# Designing a minibinder for 5-carboxymethyl-2-hydroxymuconate isomerase

The target is 5-carboxymethyl-2-hydroxymuconate isomerase from Endozoicomonas.

Target sequence: MPHCIIEYSADIEQKYSIKELVSGIHQGALESGLFRAEDIKSRAFPCEYFQTAAPDQSFVHVTVRIMKGRTPAQKKGLSQKVLSAAEQIIPDVNILTVEILDIDTDSYSKRVVRKQCE

Starting binder sequence: GYEEAFELFEELAEIVIRELEKSGDKEALKDFEEAYRSAKEAYGDEEHASDLMYAMSNSIKEVAEAAGDEEALRIFERFMRALKQV

Predicted structure:
């Protein structure tokens, strides 16, 4: 953990690089200071079918899934860091939201493949 | 290693709490104590506890730097080295 999951209205691809959006949000999570660099995974998914309050109103929603035990202050700082990083990349997207979610830590499993070097 | 990292973490946390008490910053003290309690509760799960201890590392460093506490900064460097090995 953490996993940064970016859902975006697909229309924004016409103006913005999604690769840069993923990278910027990843960097925002890193700069929060809460996570080791090697633990952050970030990805984006286009929403090809979406509805908002108005025609042409674009959005980006970021979910950051984390291990439990961080405080409300730490989570608020995280969401603000990620929001600020995204704003730098997509200043004209109408709606930008960031949500921090604790996972069920007791059911979480991880495997890391280590190099077998001699 | 983990045991060393956790021992150093507890030592640093006591120093930070005293510095925050001296500063009178009640909100920062409350936030730090809450995070510290969460990390201590995770002790039996090395990966989880290490994750939470790491999450507090910037706060610990910033308070030690603001106080000019050179001994705490030396302990912090040992803590980070031990934590890296976990």
């Amino acid at each position: 953990m953490p996993h940064c999951i970016i859902e975006y209205s697909a229309d924004i691809e016409q103006k913005y690089s999604i690769k840069e959006l993923v990278s910027g949000i990843h960097q925002g999570a890193l700069e929060s200071g809460l996570f080791r660099a090697e633990d952050i995974k970030s990805r984006a998914f286009p929403c090809e079918y979406f509805q908002t309050a108005a025609p042409d109103q674009s959005f980006v929603h970021v979910t950051v899934r984390i291990m439990k035990g961080r405080t409300p202050a730490q989570k608020k700082g995280l969401s603000q860091k990620v929001l600020s990083a995204a704003e730098q990349i997509i200043p004209d997207v109408n709606i930008l939201t960031v949500e921090i979610l604790d996972i069920d830590t007791d059911s979480y499993s991880k495997r890391v493949v280590r190099k077998q070097c001699e | 290693g983990y045991e060393e990292a956790f021992e150093l973490f507890e030592e640093l946390a006591e120093i930070v709490i005293r510095e925050l008490e001296k500063s009178g910053d009640k909100e920062a003290l409350k936030d730090f104590e809450e995070a510290y309690r969460s990390a201590k509760e995770a002790y039996g799960d090395e990966e989880h506890a290490s994750d939470l201890m790491y999450a507090m590392s910037n706060s610990i460093k910033e308070v030690a730097e603001a106080a000019g506490d050179e001994e705490a900064l030396r302990i912090f460097e040992r803590f980070m080295r031990a934590l890296k090995q976990v």

All structures and outcomes here are computed predictions, untested in the laboratory.

## Binder helix 3

Q: What does M56Y, in helix 3, do to the starting binder?

A: Predicted affinity is lower. Methionine only grazes target Q74, whereas tyrosine packs against it and hydrogen-bonds to the target's G69 backbone. However, binder S38 loses its own bond to G69, and binder E34 leaves target T71, which may outweigh the gain.

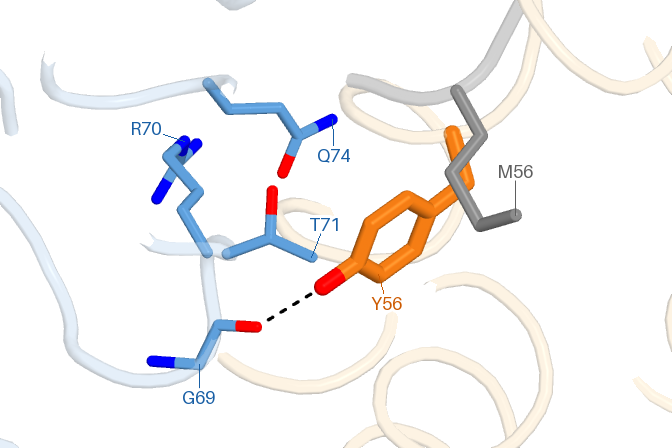
M56Y beside target G69, R70, T71 and Q74, with the old side chain gray, the new one orange and target residues blue. The close-ups each come from a single predicted structure, whose polar contacts are dashed; the discussion ignores those that don't recur across predictions.

Q: How does the neighboring replacement S57T fare?

A: It ranks better, and this mutant becomes the parent sequence, the base for further replacements. Neither residue keeps a steady contact with the target, so the contacts do not explain the gain.

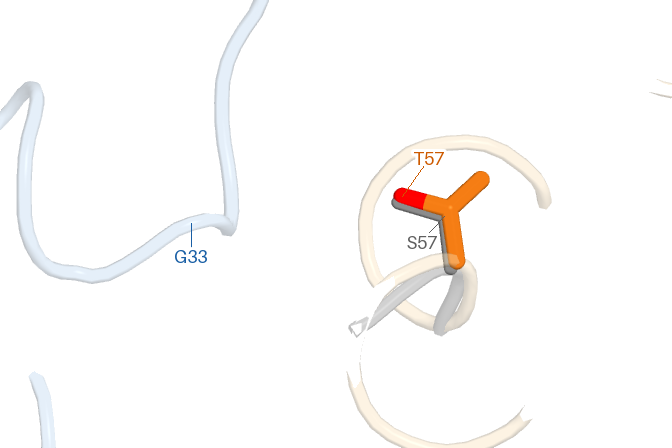
S57T, shown with target G33.

Q: What follows from adding E47D and A55S, both in helix 3?

A: Predicted affinity is higher, and both join the parent sequence. The shorter acid keeps the salt bridge to target K110, and serine rests on target L34 as alanine does. Elsewhere, binder D31 gains packing and a hydrogen bond with target T71, and binder D51 meets target M67. The binder may sit more snugly, though neither replacement can be credited alone.

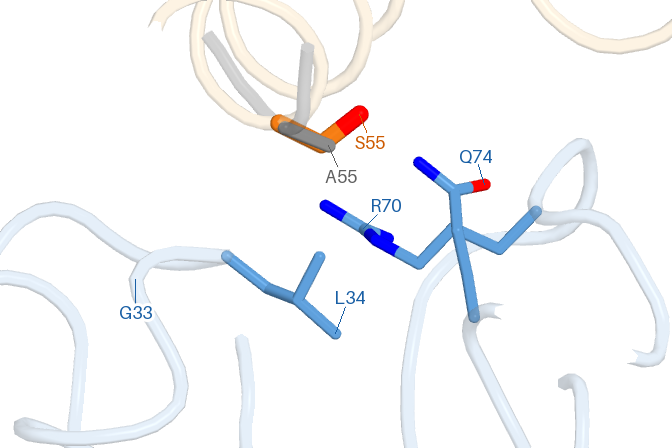
A55S among target G33, L34, R70 and Q74.

## Binder helices 2 and 4

Q: What happens with D31Y and S38L in helix 2?

A: The mutant ranks far worse, and it cannot be placed reliably on the target. In the parent sequence, D31 hydrogen-bonds to target T71, and S38 to the target's G69 backbone. Leucine's side chain cannot form such a bond, and both replacements add bulk that may not fit.

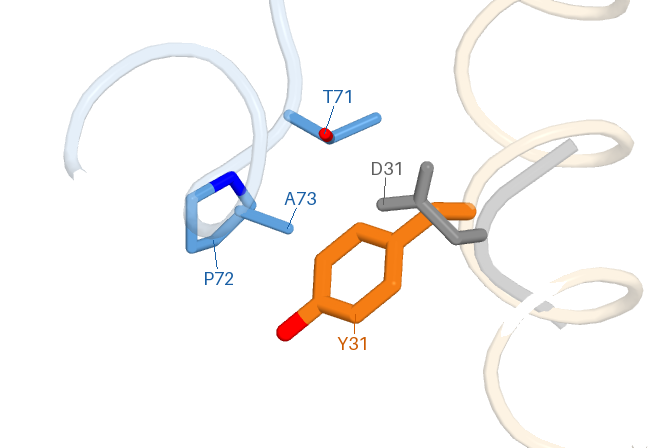
D31Y overlaid on the parent sequence's pose, with target T71, P72 and A73.

Q: How about E34L in helix 2 with L83Q in helix 4?

A: Predicted affinity is about the same, and the parent sequence stays. Leucine lies against target T71 as glutamate does. Binder position 83 bonds to target R36 through its backbone, which glutamine preserves, although binder V86 loses its bond to that arginine.

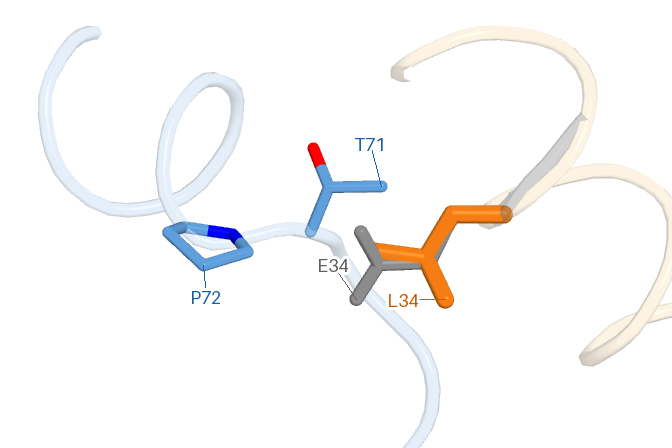
E34L next to target T71 and P72.

Q: Where does the pair D31G and L83V, in the same helices, rank?

A: It ranks worse. Valine retains the backbone bond to target R36, but glycine has no side chain to supply aspartate's hydrogen bond and packing at target T71. That loss is a plausible cause, though it is not isolated here.

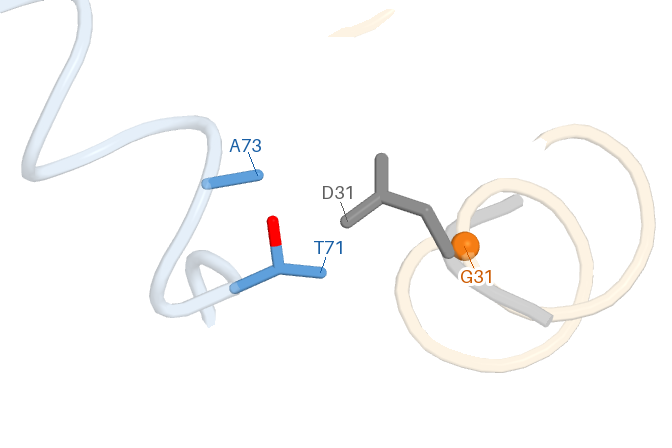
D31G with target T71 and A73.

## Around target R36 and R70

Q: What is the effect of Y54R in helix 3 with L83Y in helix 4?

A: The predicted effect is negative. Arginine bonds to the target's G33 backbone but gives up the ring's packing on target L34. Binder Y83 leans on target R36, while the backbone bonds from binder positions 83 and 86 to it disappear. Even a new salt bridge from binder D47 to target R36 apparently fails to compensate.

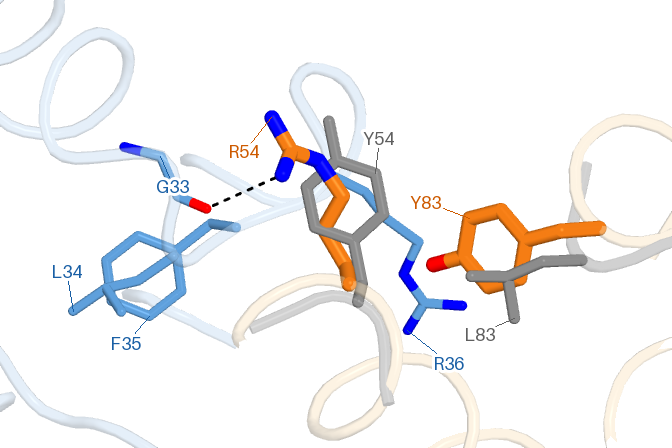
Y54R and L83Y with target G33, L34, F35 and R36.

Q: What if L52F, in helix 3, accompanies L83Q?

A: The pair is expected to hurt greatly, and no dependable binding arrangement emerges. Binder L52 normally nestles against target G69 and R70, where a rigid ring may lack room. Since L83Q also appears in a neutral pair, suspicion falls on L52F.

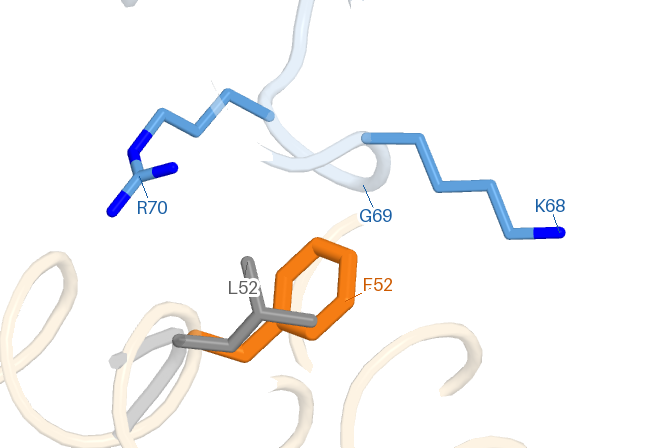
L52F superimposed on the parent sequence's pose, with target K68, G69 and R70.

Q: How do D51E and L52M in helix 3 compare with the parent sequence?

A: They are expected to reduce affinity. Glutamate keeps aspartate's salt bridge to target R70 and reaches target M1, but loses the backbone bond to R70. Methionine covers the same target residues as leucine, while binder D31 parts from target T71. The longer side chains may shift the binder.

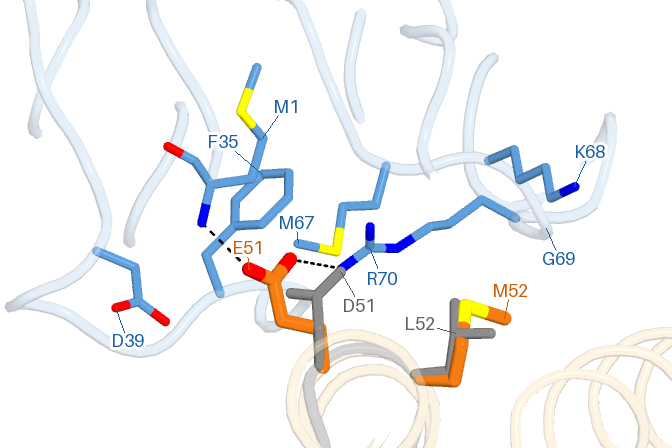
D51E and L52M with target residues including M1, M67, G69 and R70.

Q: And if L52F comes with D45E, in a binder loop?

A: Predicted affinity is far lower, and the binder's placement is uncertain. Binder D45 has no lasting target contact in the parent sequence, so the likelier problem is again a ring where leucine fits against target G69 and R70.

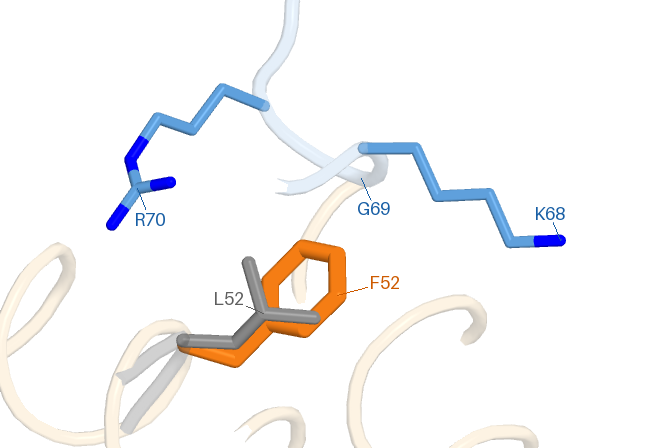
L52F laid over the parent sequence's pose, beside target K68, G69 and R70.

## Around target T71 and L34

Q: What does D31Y in helix 2 do by itself?

A: Its predicted effect is strongly negative. Aspartate's hydrogen bond and packing with target T71 dwindle to a glancing touch, and binder E34 also loses that threonine. This replacement alone could account for the result with S38L, and it suggests that a compact hydrogen-bond acceptor suits the site.

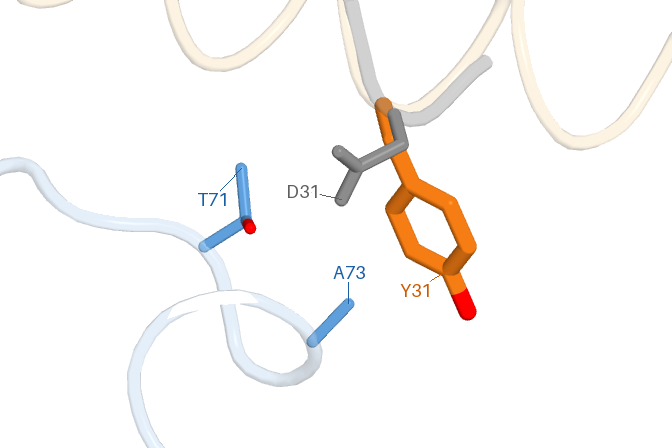
D31Y alongside target T71 and A73.

Q: How does a mutant with Y54H and S55T in helix 3 fare?

A: It ranks far worse. Histidine bonds to the target's F35 backbone but lacks tyrosine's packing on target L34. Threonine adds bonds to target R70 and the L34 backbone. Meanwhile, binder D31 and S38 lose their hydrogen bonds, so the local gains may come at the expense of helix 2.

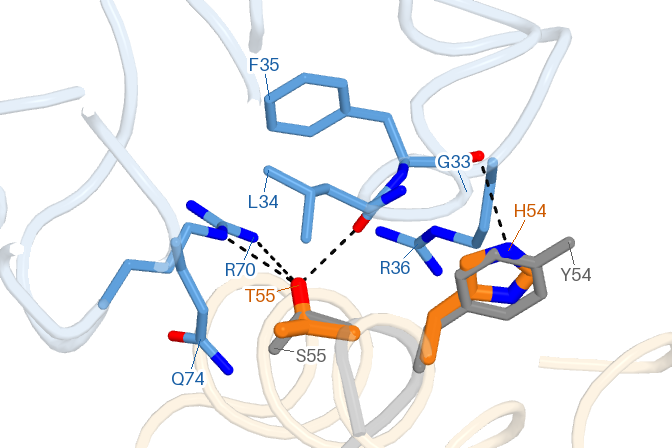
Y54H and S55T with target residues including L34, F35, R36 and R70.

Q: What comes of S38N in helix 2 with S55G in helix 3?

A: The pair is expected to enhance affinity, and both enter the parent sequence. Asparagine preserves serine's packing and backbone-directed hydrogen bond at target G69. Glycine trades packing on target L34 for light touches with target G33, L34, R70 and Q74. Removing the side chain may relieve crowding, but the contacts do not show which replacement matters.

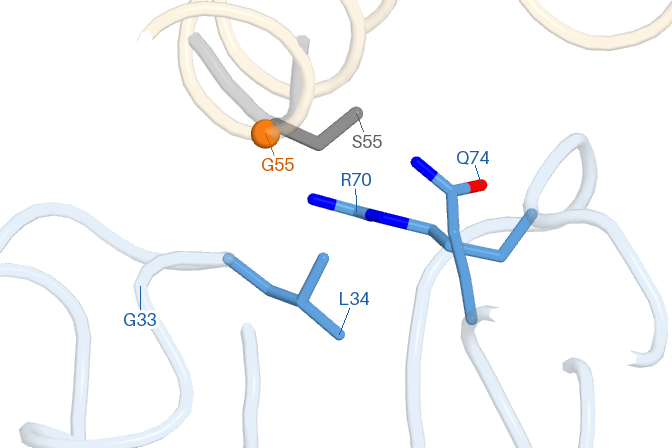
S55G amid target G33, L34, R70 and Q74.

## Helix 3 and the binder's C-terminus

Q: What do Y54F and M56F in helix 3 do to this parent sequence?

A: Predicted affinity is much lower. Binder F54 keeps tyrosine's packing on target F35 and R36 and adds target L34, while binder F56 loses methionine's faint contact with target Q74. These modest changes do not explain so large a drop.

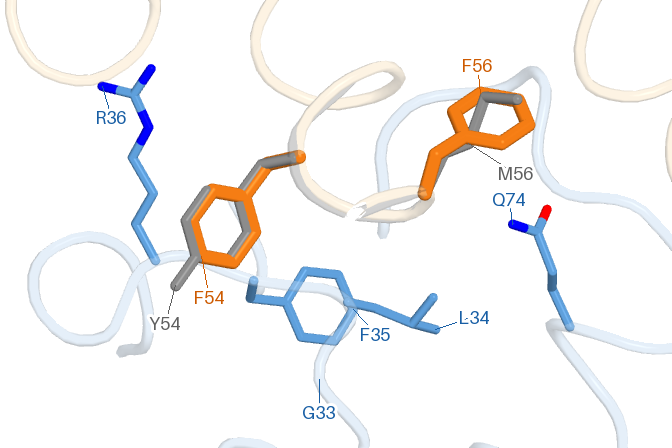
Y54F and M56F with target G33, L34, F35, R36 and Q74.

Q: What about D51N with Y54I, in the same helix?

A: This mutant ranks worse. Neutral asparagine removes a like-charge pairing with target D39, but also the salt bridge to target R70, which may matter more. Isoleucine still meets target F35 and R36, although binder V86 loses its backbone bond to that arginine.

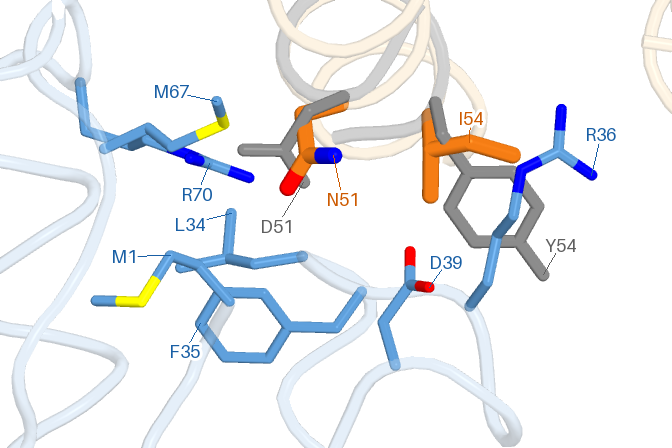
D51N and Y54I with target residues including F35, R36, D39 and R70.

Q: How does L52Y fare alone?

A: It is expected to reduce affinity sharply, and the modelled complex has no trustworthy arrangement. With nothing else changed, this supports the inference that leucine's place against target G69 and R70 cannot accommodate an aromatic ring.

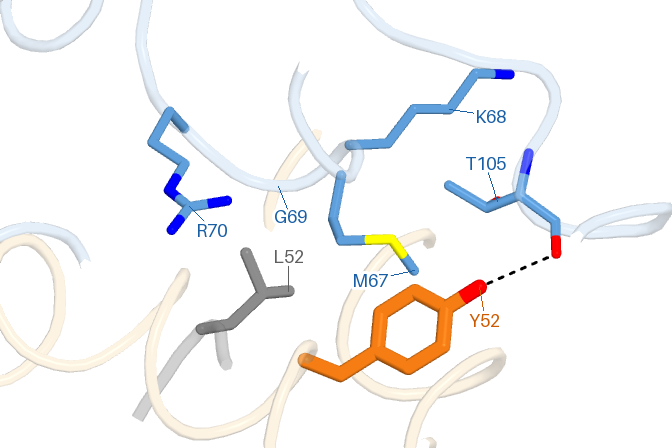
L52Y with target M67, K68, G69, R70 and T105.

Q: What results from G55N in helix 3 with V86I at the C-terminus?

A: The predicted effect is large and negative. Asparagine hydrogen-bonds to target R70 and Q74, which glycine only brushes, yet binder D51 loses its backbone bond to R70 and binder D31 leaves target T71. Isoleucine also lacks valine's backbone bond to target R36. As with threonine, bulk at binder position 55 may displace other contacts.

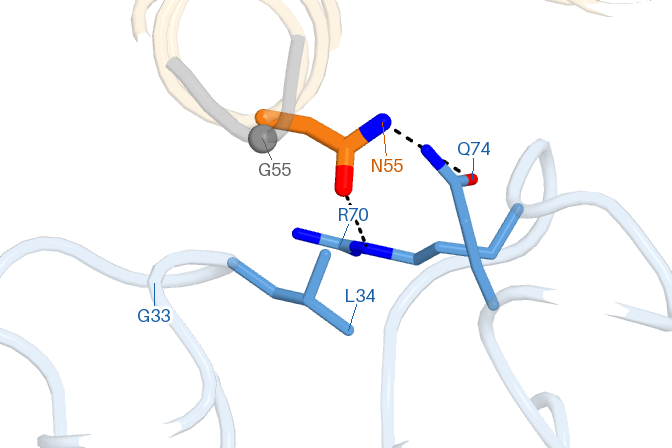
G55N among target G33, L34, R70 and Q74.

Q: How do D47F and H48L, early in helix 3, affect the design?

A: They are expected to hurt. Phenylalanine exchanges the salt bridge to target K110 for packing on target M67 and Y108. Leucine keeps histidine's packing on target M67, K68 and T105 but cannot bond to the K68 backbone. Nonpolar contact seems a poor substitute for these polar links, and helix 2 loses contacts too.

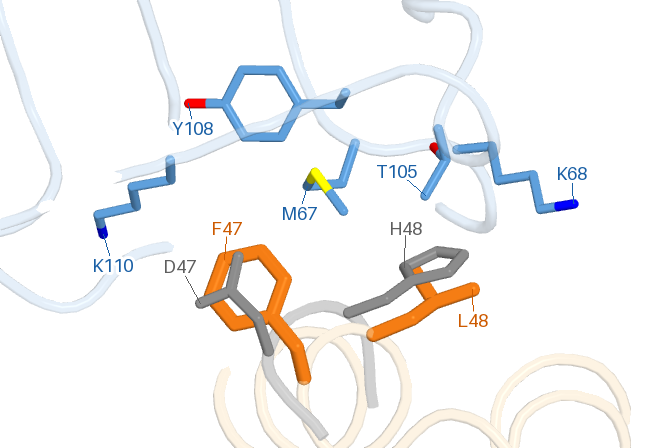
D47F and H48L with target M67, K68, T105, Y108 and K110.

## The whole interface

The best design carries S38N, E47D, A55G (by way of serine) and S57T. It ranks far better than the start, and its interface is predicted with confidence.

Final binder sequence: GYEEAFELFEELAEIVIRELEKSGDKEALKDFEEAYRNAKEAYGDEDHASDLMYGMTNSIKEVAEAAGDEEALRIFERFMRALKQV

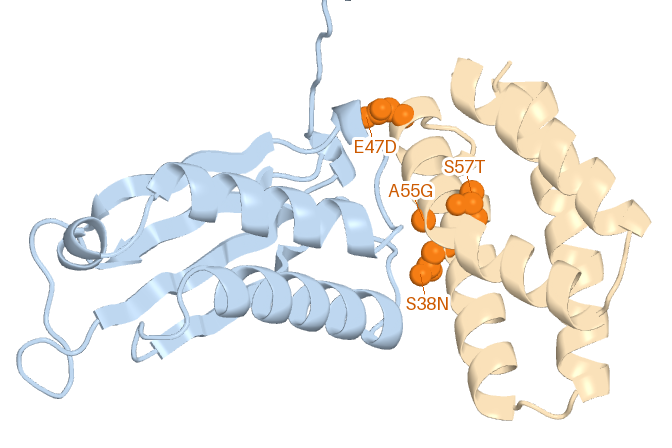
The final complex, with the target pale blue, the binder pale orange and side chains that differ from the start as orange spheres.

The predictions favor a binder that follows the target loop from M67 to T71 closely. On helix 2, that means aspartate at 31 for target T71 and a small hydrogen-bonding residue at 38 for target G69. On helix 3, it means an acid at 47 for target K110, histidine at 48 for the target's K68 backbone, aspartate at 51 for target R70, and leucine at 52. They also favor tyrosine at binder position 54 against target F35 and R36, a very small residue at binder position 55, and backbone bonds from binder positions 83 and 86 to target R36. Several of these preferences rest on paired replacements and remain tentative.

The clearest things to avoid are tyrosine at binder position 31 and aromatic rings at 52, followed by rings at 56 and probably anything larger than serine at 55. Mutants that gain hydrogen bonds while losing helix 2's existing ones repeatedly rank worse, so the predictions favor keeping that helix seated on target G69 and T71.